Designing a minibinder against a cupin

The binder covers a broad surface of its target, a cupin: one face of a helix near the N-terminus, the neighbouring strands and loops, and part of a helix near the C-terminus.

Target sequence: MNALTKQFRESIQKVEAGMKEMIAKGEIEDTLPDCTVKHYFTPIDEKYGCCTYAREMTIPKGTLIIGKIHRHEHLNIISKGKVSVSTEFGTKYLEAPCTFISEVGLKRAVIAVEDTIWTTIHLTKGNCEADLADIEEEVIAPSYEALTNNLIEGELL

Starting binder, 67 residues: QTRVEKFREILSKNPVIRDILNLITDNPEDIESFDDDEMERLMDDHPEIFELFLKGKIHYQDGAWIQ

Backbone model:
Amino acid sequence: MNALTKQFRESIQKVEAGMKEMIAKGEIEDTLPDCTVKHYFTPIDEKYGCCTYAREMTIPKGTLIIGKIHRHEHLNIISKGKVSVSTEFGTKYLEAPCTFISEVGLKRAVIAVEDTIWTTIHLTKGNCEADLADIEEEVIAPSYEALTNNLIEGELL
Amino acid sequence: QTRVEKFREILSKNPVIRDILNLITDNPEDIESFDDDEMERLMDDHPEIFELFLKGKIHYQDGAWIQ
Repeated sequence: MNALTKQFRESIQKVEAGMKEMIAKGEIEDTLPDCTVKHYFTPIDEKYGCCTYAREMTIPKGTLIIGKIHRHEHLNIISKGKVSVSTEFGTKYLEAPCTFISEVGLKRAVIAVEDTIWTTIHLTKGNCEADLADIEEEVIAPSYEALTNNLIEGELL
Repeated sequence: QTRVEKFREILSKNPVIRDILNLITDNPEDIESFDDDEMERLMDDHPEIFELFLKGKIHYQDGAWIQ
């Protein structure tokens, strides 16, 4: 891993921790519940043992999100609005309409510069809202270190 | 007060905002070291983001996956 990648990963984690600390101290406002999430599930496909899960997030203008690390490539659709997205590969502006695939293991700093609707689409073994904790474990890595073990052991979804 | 002066005042009071801006502007150097011309160019390159910061309209949302 090169020095610029290591520097970005350290910096984004520091920012995430700092923002959570400031919210806990009441020094900045937490905008909950201004962001909303809708969940959509297909039935489980019996042959493959998974469903298609769409997570649709509505993000008001001015919201800053430090995203979670994803274990797998997944589809993304921005159907409304515009965001600034910063990753270890630099900063891009994404404006609706756009559809793209996220790379494995990226942690993103996102600012909604307009009211935005951003949907991620995953293959998951769980297929209802009661399964969301298990689904999070399937699709989210708790750390960069967790990725190397899961990628080697990966299951077909 | 100029927009650069306003912005330096914001940065002086909140080091986390400094760190956020370094991330989102692809700036490997500390933006506090920028002279006024460099700051103006940075703001011009990201007008929508700096407008939100200068007006105090940035709000943090925890990236929690489950709501």

All structures and effects on binding described here come from computation, not experiment. Each round mutates the parent, meaning the best binder so far, and mutations are carried forward only where stated. Mutated residues always belong to the binder, and the partners they touch belong to the target.

Q: Binder Leu23 rests on target Phe8, Ser11 and Ile12, Asp26 hydrogen-bonds to Thr91, and Gln61 lies against Leu32, Cys35 and Ile65. Is a variant with Leu23Arg, Asp26Asn and Gln61Ile predicted to bind worse than the parent?

A: Yes, far worse. Ile61 adds contacts, but Arg23 loses Ile12 and Asn26 gives up the hydrogen bonding. A charge on a greasy patch is a plausible cause, though the mutations are not tested separately.

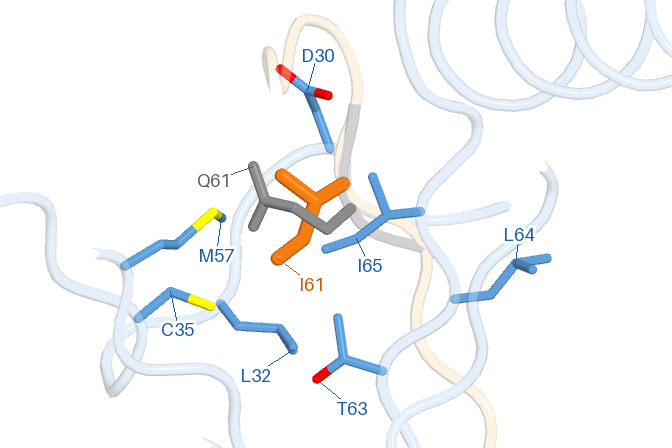
Gln61Ile near target Leu32, Cys35 and Ile65, with the old side chain gray, the new one orange and target residues blue. Dashes in these pictures mark polar contacts in a single prediction; a bond that most other predictions lack is treated as absent in the text.

Q: Binder Pro28 grazes target Gln7, while Leu52 covers Lys61, Gly62 and Val113. What would you expect from Pro28Ala with Leu52Glu?

A: Expect weaker binding. Ala28 still only grazes Gln7, and Glu52 forms a salt bridge with Lys61 but leaves Val113. The ion pair may not repay the lost hydrophobic contact.

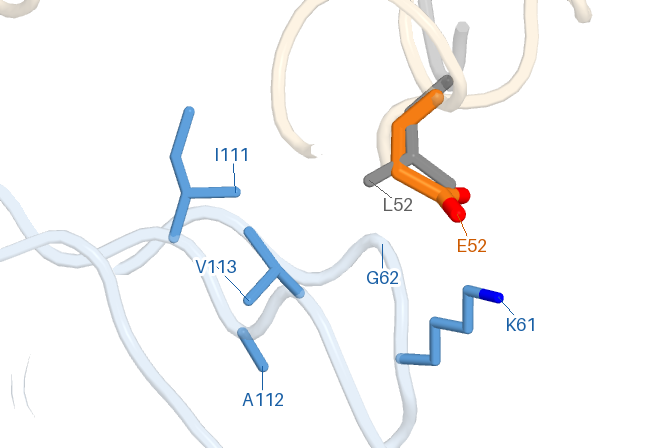
Leu52Glu beside target Lys61, Gly62 and Val113.

Q: Binder Leu23 sits on target Phe8, Ser11 and Ile12, and Asp26 bonds to Thr91. Does Leu23Phe with Asp26Thr compromise binding?

A: Yes, predicted binding is compromised. Phe23 keeps leucine's partners and adds Ala109, but Thr26 makes no lasting contact. The lost hydrogen bonds or the bulkier ring could be responsible.

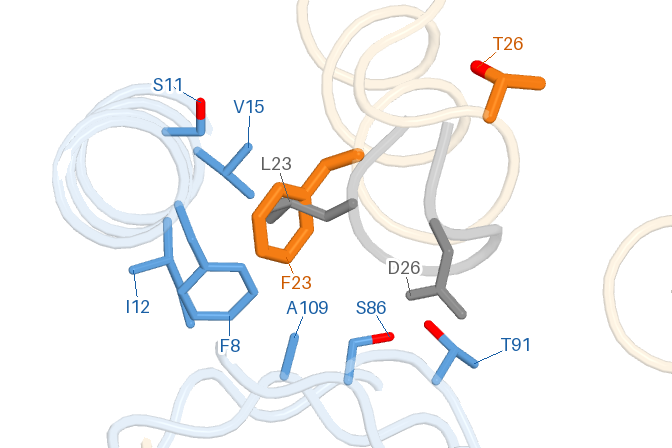
Leu23Phe and Asp26Thr with target Phe8, Ile12, Thr91 and Ala109.

Q: Binder Asn14 touches target Met22, Asp19 pairs with Lys14, and Leu52 covers Lys61, Gly62 and Val113. Where does a variant with Asn14Lys, Asp19Ser and Leu52Ala stand relative to the parent?

A: Behind it in predicted binding. The new lysine finds no steady partner, Ser19 loses the salt bridge, and Ala52 scarcely reaches Gly62. Each mutation removes an interaction, so all may contribute.

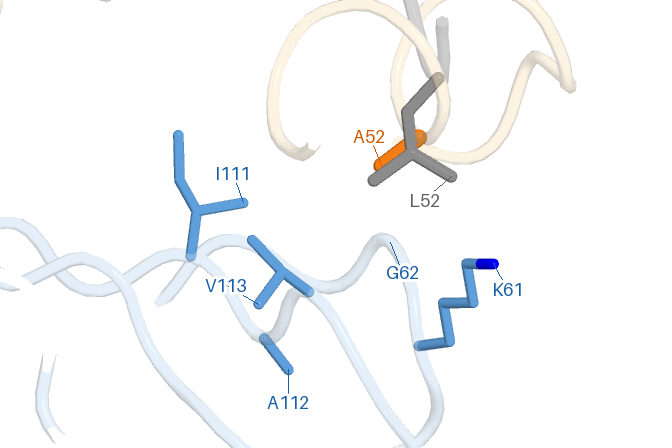
Leu52Ala facing target Lys61, Gly62 and Val113.

Q: Binder Asp19 forms a salt bridge with target Lys14, and Ile49 leans on Tyr93 and Ile111. Is the Asp19His, Ile49Glu variant predicted to bind worse than the parent?

A: Yes, it is worse. His19 trades the salt bridge for contact with Val15. Glu49 hydrogen-bonds to Ser84 and Tyr93 but leaves Ile111, and binder His46 loses its bond to Tyr93. Stripping water from a carboxylate probably costs more than the new bonds return.

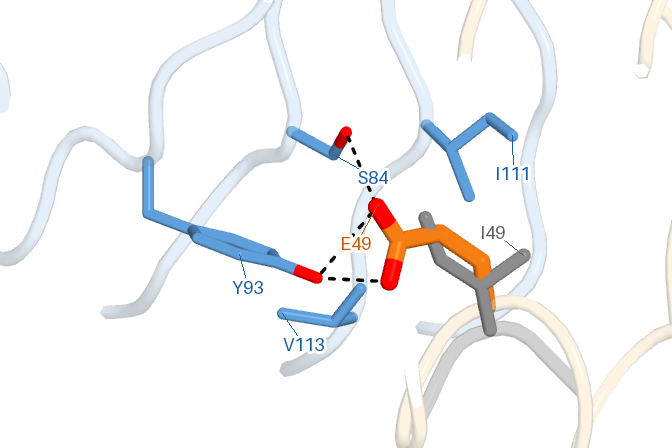
Ile49Glu among target Ser84, Tyr93 and Ile111.

Q: Binder Asp45 has no steady partner, while Tyr60 lies on target Met19 and Leu64. What would you expect from Asp45Glu with Tyr60Phe?

A: Expect stronger binding, and both mutations pass into the parent. Glu45 stays off the interface, while Phe60 keeps the old partners and adds target Ile23. Dropping the hydroxyl probably suits these nonpolar surroundings, although this round cannot divide the credit.

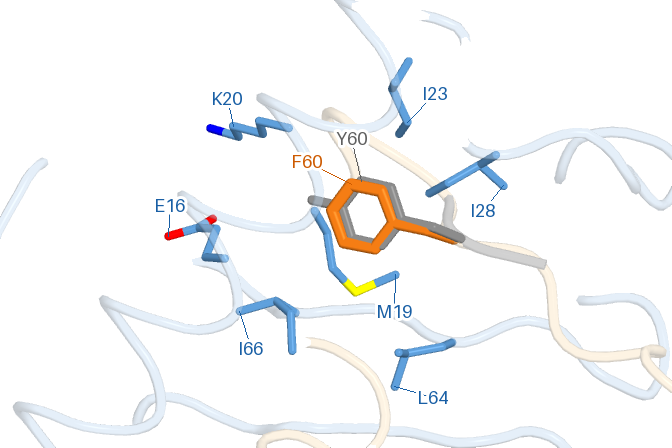
Tyr60Phe among target Met19, Ile23 and Leu64.

Q: Binder Leu23 contacts target Phe8, Ser11, Ile12 and Val15, Ala64 touches Met57, and Ile66 brushes His70 and Thr120. Do Leu23Phe, Ala64His and Ile66Pro compromise binding?

A: Yes, predicted binding suffers badly. Phe23 gains Ala109 but loses Ser11 and Val15, His64 makes a backbone hydrogen bond to Arg55, and Pro66 meets Glu136. The ring may fit the helix less well than leucine, and proline may constrain the binder's tail.

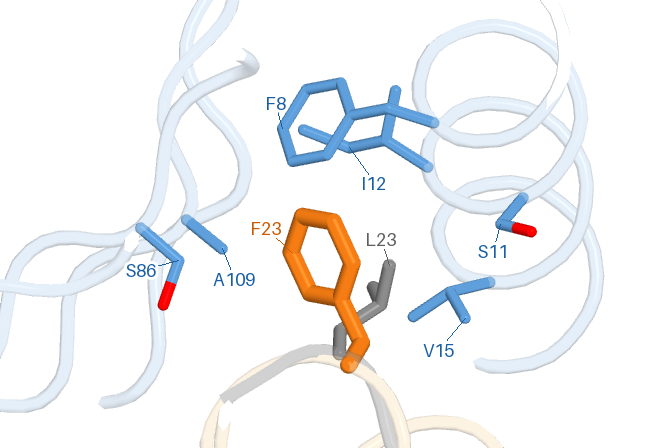
Leu23Phe against target Phe8, Ile12 and Ala109.

Q: Binder Phe60 nestles among target Met19, Ile23 and Leu64, and Ala64 touches Met57. Where does the Phe60Glu, Ala64Arg variant stand relative to the parent?

A: Far behind in predicted binding. Glu60 touches Met19 and Ile28 but loses Ile23 and Leu64, while Arg64 exchanges Met57 for a backbone bond to Arg55. A charge replacing a ring in a hydrophobic pocket is the likely problem.

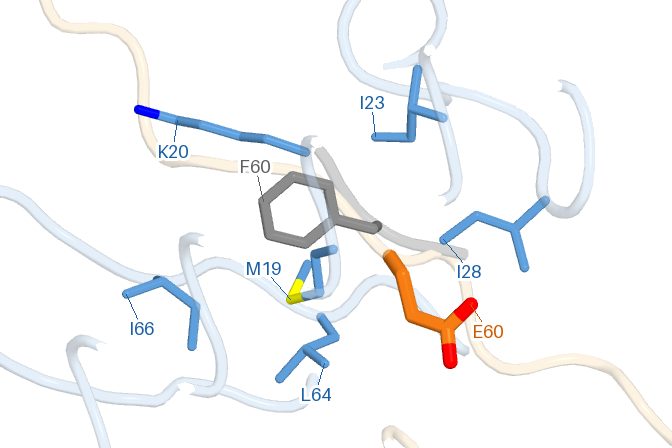
Phe60Glu with target Met19, Ile23, Ile28 and Leu64.

Q: Binder Asp26 bonds to target Thr91, Gln61 contacts Cys35 and Ile65, and Ile66 skims His70 and Thr120. Is a variant with Asp26Gln, Gln61Ala and Ile66Gly predicted to bind worse than the parent?

A: No, it is better, and it becomes the parent. Gln26 reaches Phe8 and hydrogen-bonds to the backbone of Thr87. Ala61 touches Leu32 and keeps the backbone pairing with Leu64, while Gly66 makes only glancing contacts. Longer reach at 26 and a more flexible tail could both help.

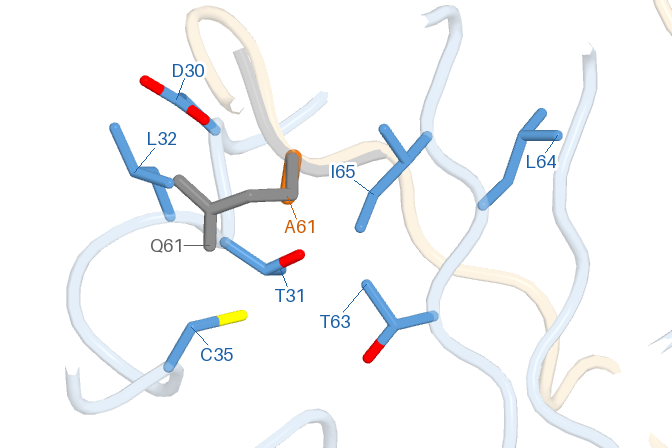
Gln61Ala near target Leu32, Cys35 and Leu64.

Q: Binder Ile17 has no steady partner, Gly63 grazes target Leu32 and Lys68, and Gln67 lies on Met57, Trp118 and Thr120. What would you expect from Ile17Thr, Gly63Glu and Gln67Leu?

A: Expect roughly unchanged binding, so the parent stays. Thr17 remains unengaged, Glu63 gains a salt bridge with Arg55, and Leu67 contacts Met57, Val110 and Trp118. Losses elsewhere, such as binder Ile58 leaving target Leu64, may offset the gains.

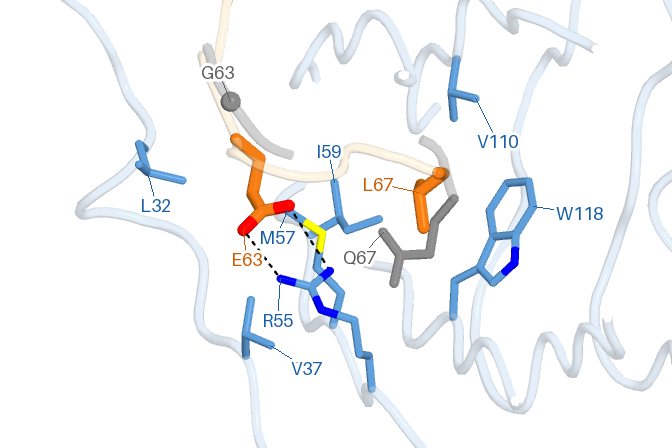
Gln67Leu and Gly63Glu with target Arg55, Met57, Val110 and Trp118.

Q: Binder Gln26 touches target Phe8 and Gly90 and bonds to Thr87, Glu29 has no steady partner, and Ile49 meets Ser84, Tyr93 and Ile111. Do Gln26Met, Glu29Tyr and Ile49Val compromise binding?

A: No, predicted binding is about the same. Met26 keeps Phe8 and Gly90 without the hydrogen bond, Tyr29 stays free, and Val49 retains Tyr93 and Ile111. Reach may therefore matter more at 26 than that bond does.

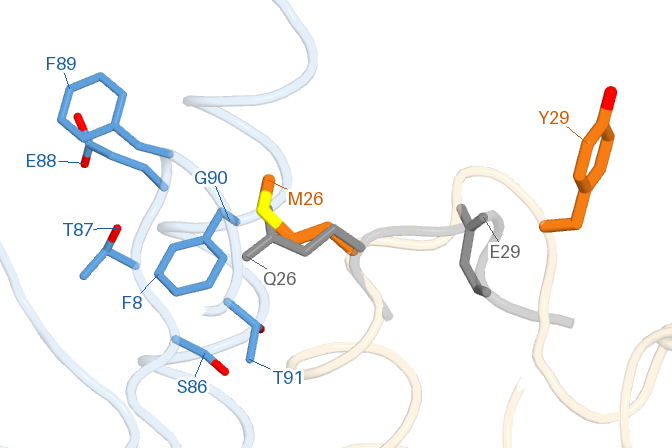
Gln26Met and Glu29Tyr with target Phe8, Thr87 and Gly90.

Q: Binder Phe60 sits among target Met19, Ile23, Leu64 and Ile66, and Ala61 touches Leu32. Where does the Phe60Tyr, Ala61Gly variant stand relative to the parent?

A: Behind it, by prediction. Tyr60 keeps the same partners, while Gly61 loses Leu32 but still pairs with Leu64. The hydroxyl may be costly to bury, and glycine may loosen this stretch of backbone.

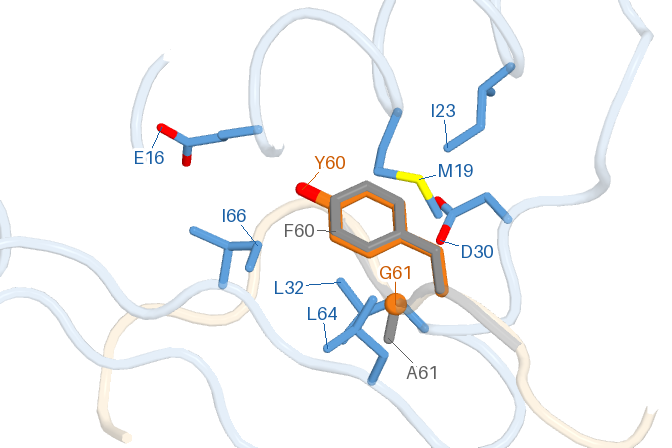
Phe60Tyr and Ala61Gly with target Met19, Ile23, Leu32 and Leu64.

Q: Binder Ile49 meets target Ser84, Tyr93 and Ile111, Phe60 occupies the Met19 pocket with its backbone bonded to Thr31, and Gly63 grazes Leu32 and Lys68. Is a variant with Ile49Val, Phe60Lys and Gly63Ile predicted to bind worse than the parent?

A: Yes, it is worse. Val49 keeps only Tyr93, Lys60 loses the close packing and the Thr31 bonds, and Ile63 hardly engages. Since Val49 is tolerated in an earlier round, the lysine is the likeliest cause.

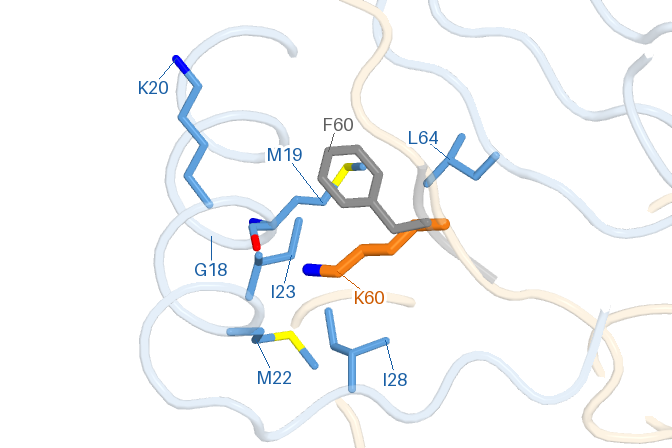
Phe60Lys near target Met19, Ile28 and Leu64.

Q: Binder Val16 rests on target Met19 and Met22, Ile58 on Leu64, and Ala61 on Leu32. What would you expect from Val16Trp, Ile58Tyr and Ala61Leu?

A: Expect little change in binding. Trp16 keeps only Met22, Tyr58 stays on Leu64, and Leu61 reaches Cys35, Met57, Thr63 and Ile65. There seems to be room for bulk, but binder Asp19 and Ile49 lose contacts, perhaps cancelling any benefit.

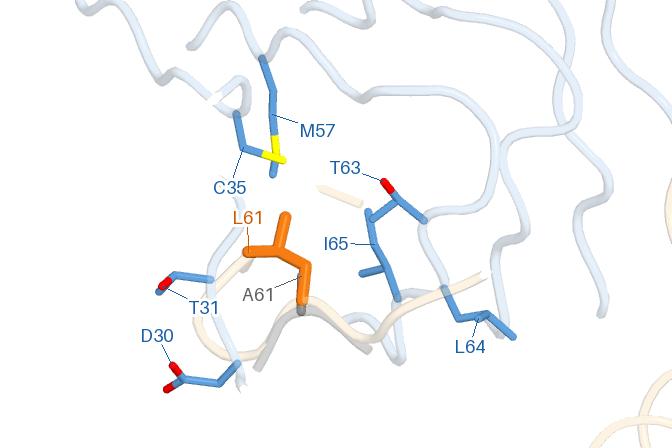
Ala61Leu among target Cys35, Met57, Thr63 and Ile65.

Q: Binder Leu23 lies on target Phe8, Ser11 and Ile12, Phe60 occupies the Met19 pocket, and Gln67 touches Met57, Trp118 and Thr120. Do Leu23Arg, Phe60Ile and Gln67Met compromise binding?

A: Yes, predicted binding falls sharply. Arg23 hydrogen-bonds to Ser11 but abandons Phe8 and Ile12, and Ile60 loses target Ile23, Leu64 and Ile66. Met67 settles against Ile59, Ile65 and Trp118, apparently too little to make up for the weakened hydrophobic anchors.

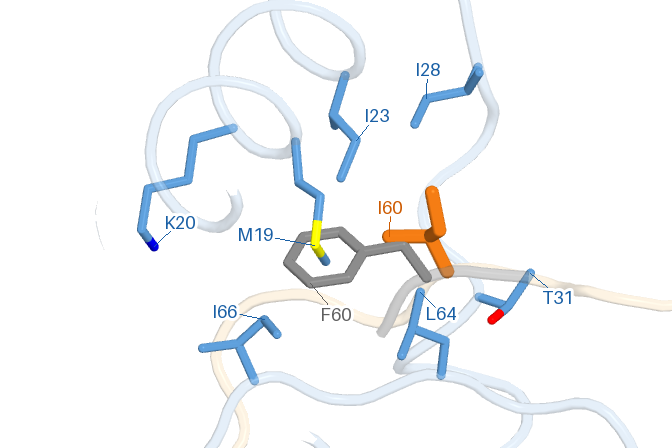
Phe60Ile with target Met19, Ile23, Ile28 and Leu64.

Q: Binder Val16 touches target Met19 and Met22, Asp19 pairs with Lys14, and Lys57 brushes Gly62. Where does a variant with Val16Leu, Asp19Glu and Lys57Glu stand relative to the parent?

A: Ahead in predicted binding, and all three mutations are kept. Leu16 spreads across Val15, Gly18, Met19 and Met22, Glu19 loses the salt bridge, and Glu57 lightly touches Lys61 and Gly62. Fuller coverage of the helix may help, as may a negative charge near target Lys61.

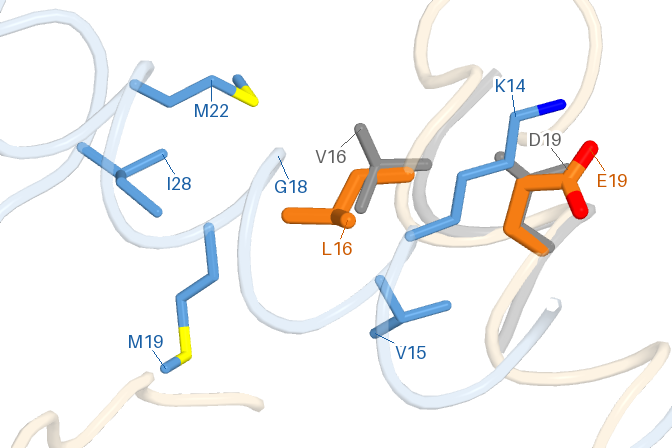
Val16Leu and Asp19Glu along target Lys14, Val15, Met19 and Met22.

Q: Binder Ile24 bonds through its backbone to target Thr91, Ile49 meets Ser84, Tyr93 and Ile111, and Gln67 lies on Ile59 and Trp118. Is a variant with Ile24Val, Ile49Val and Gln67Leu predicted to bind worse than the parent?

A: No, it is about equivalent. Val24 keeps the backbone bond, Val49 holds Tyr93 and Ile111, and Leu67 contacts Met57, Ile65 and Trp118. The interactions that matter appear to survive.

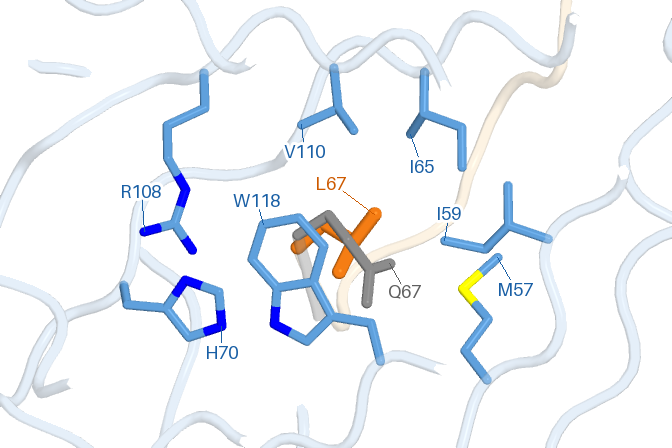
Gln67Leu beside target Met57, Ile65 and Trp118.

Q: Binder Leu52 covers target Lys61, Gly62 and Val113, and Ile58 leans on Leu64. What would you expect from Leu52Ile with Ile58Phe?

A: Expect much the same binding. Ile52 keeps leucine's partners, and although Phe58 only skims Leu64, binder Phe53 now touches it. These swaps probably leave the patch similarly covered.

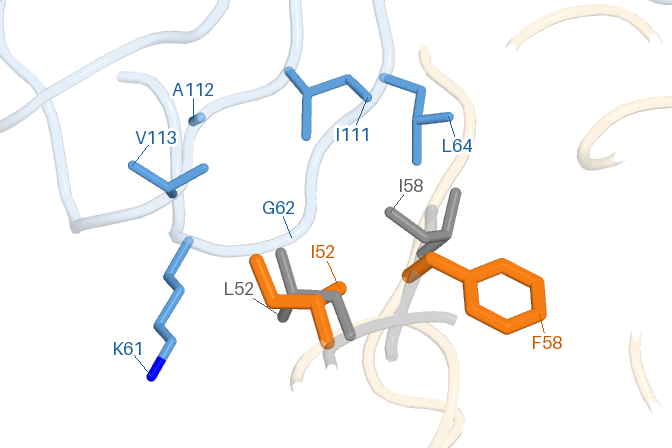
Leu52Ile and Ile58Phe with target Lys61, Gly62, Leu64 and Val113.

Q: Binder Glu19 grazes target Val15, and Leu23 rests on Phe8, Ser11, Ile12 and Val15. Does Glu19Arg with Leu23Lys compromise binding?

A: Yes, predicted binding is far weaker. Arg19 comes close to the like-charged Lys14, and Lys23 bonds to Ser11 but loses Ile12 and Val15. Repulsion probably compounds the loss of hydrophobic contact.

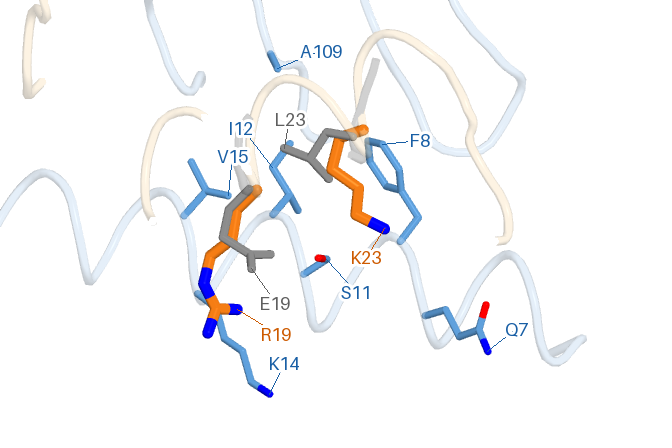
Leu23Lys and Glu19Arg against target Phe8, Ser11, Lys14 and Val15.

The best design overall carries Val16Leu, Asp19Glu, Asp26Gln, Asp45Glu, Lys57Glu, Tyr60Phe, Gln61Ala and Ile66Gly. It is predicted to bind far better than the start, and its interface is modelled with confidence.

Final binder: QTRVEKFREILSKNPLIREILNLITQNPEDIESFDDDEMERLMDEHPEIFELFLKGEIHFADGAWGQ

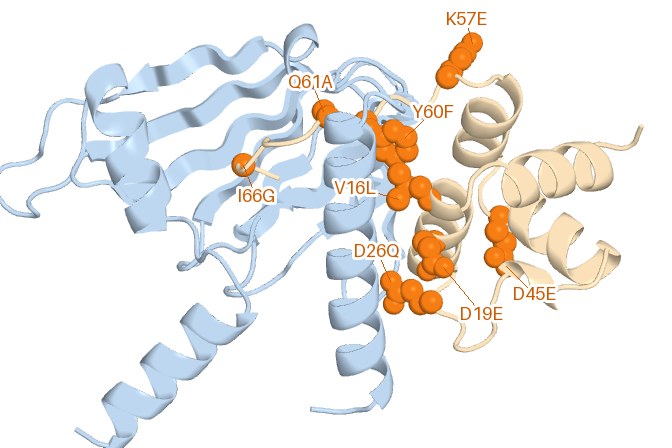
The final complex, with the target pale blue, the binder pale orange and side chains that differ from the start as orange spheres.

The predictions favor a binder with well-fitted hydrophobic anchors: leucines at 16 and 23 along the target helix from Phe8 to Met22, and phenylalanine at 60 against target Met19 and Leu64. They also favor branched nonpolar side chains at 49 and 52, over target Tyr93, Ile111 and Val113, and a long, uncharged one at 26 that reaches Phe8. Since mutations come in groups, each preference is an inference.

Around these anchors, the modelled binder pairs its backbone at 59 to 61 with target Gly62, Leu64 and Thr31. Binder His46 bonds to Tyr93, Glu48 pairs with Lys82, and Trp65 lies among Tyr53, Ile135 and their neighbours, though no round mutates these three. Binder positions 58, 61 and 67 accept side chains of varied size or character.

The predictions favor avoiding charge at binder positions 23, 49, 52 and 60, and arginine at 19 beside target Lys14. They also lean against phenylalanine at 23, alanine at 52, glycine at 61, and tyrosine or isoleucine at 60. On this target, a new hydrogen bond or salt bridge seldom seems worth the hydrophobic contact it replaces.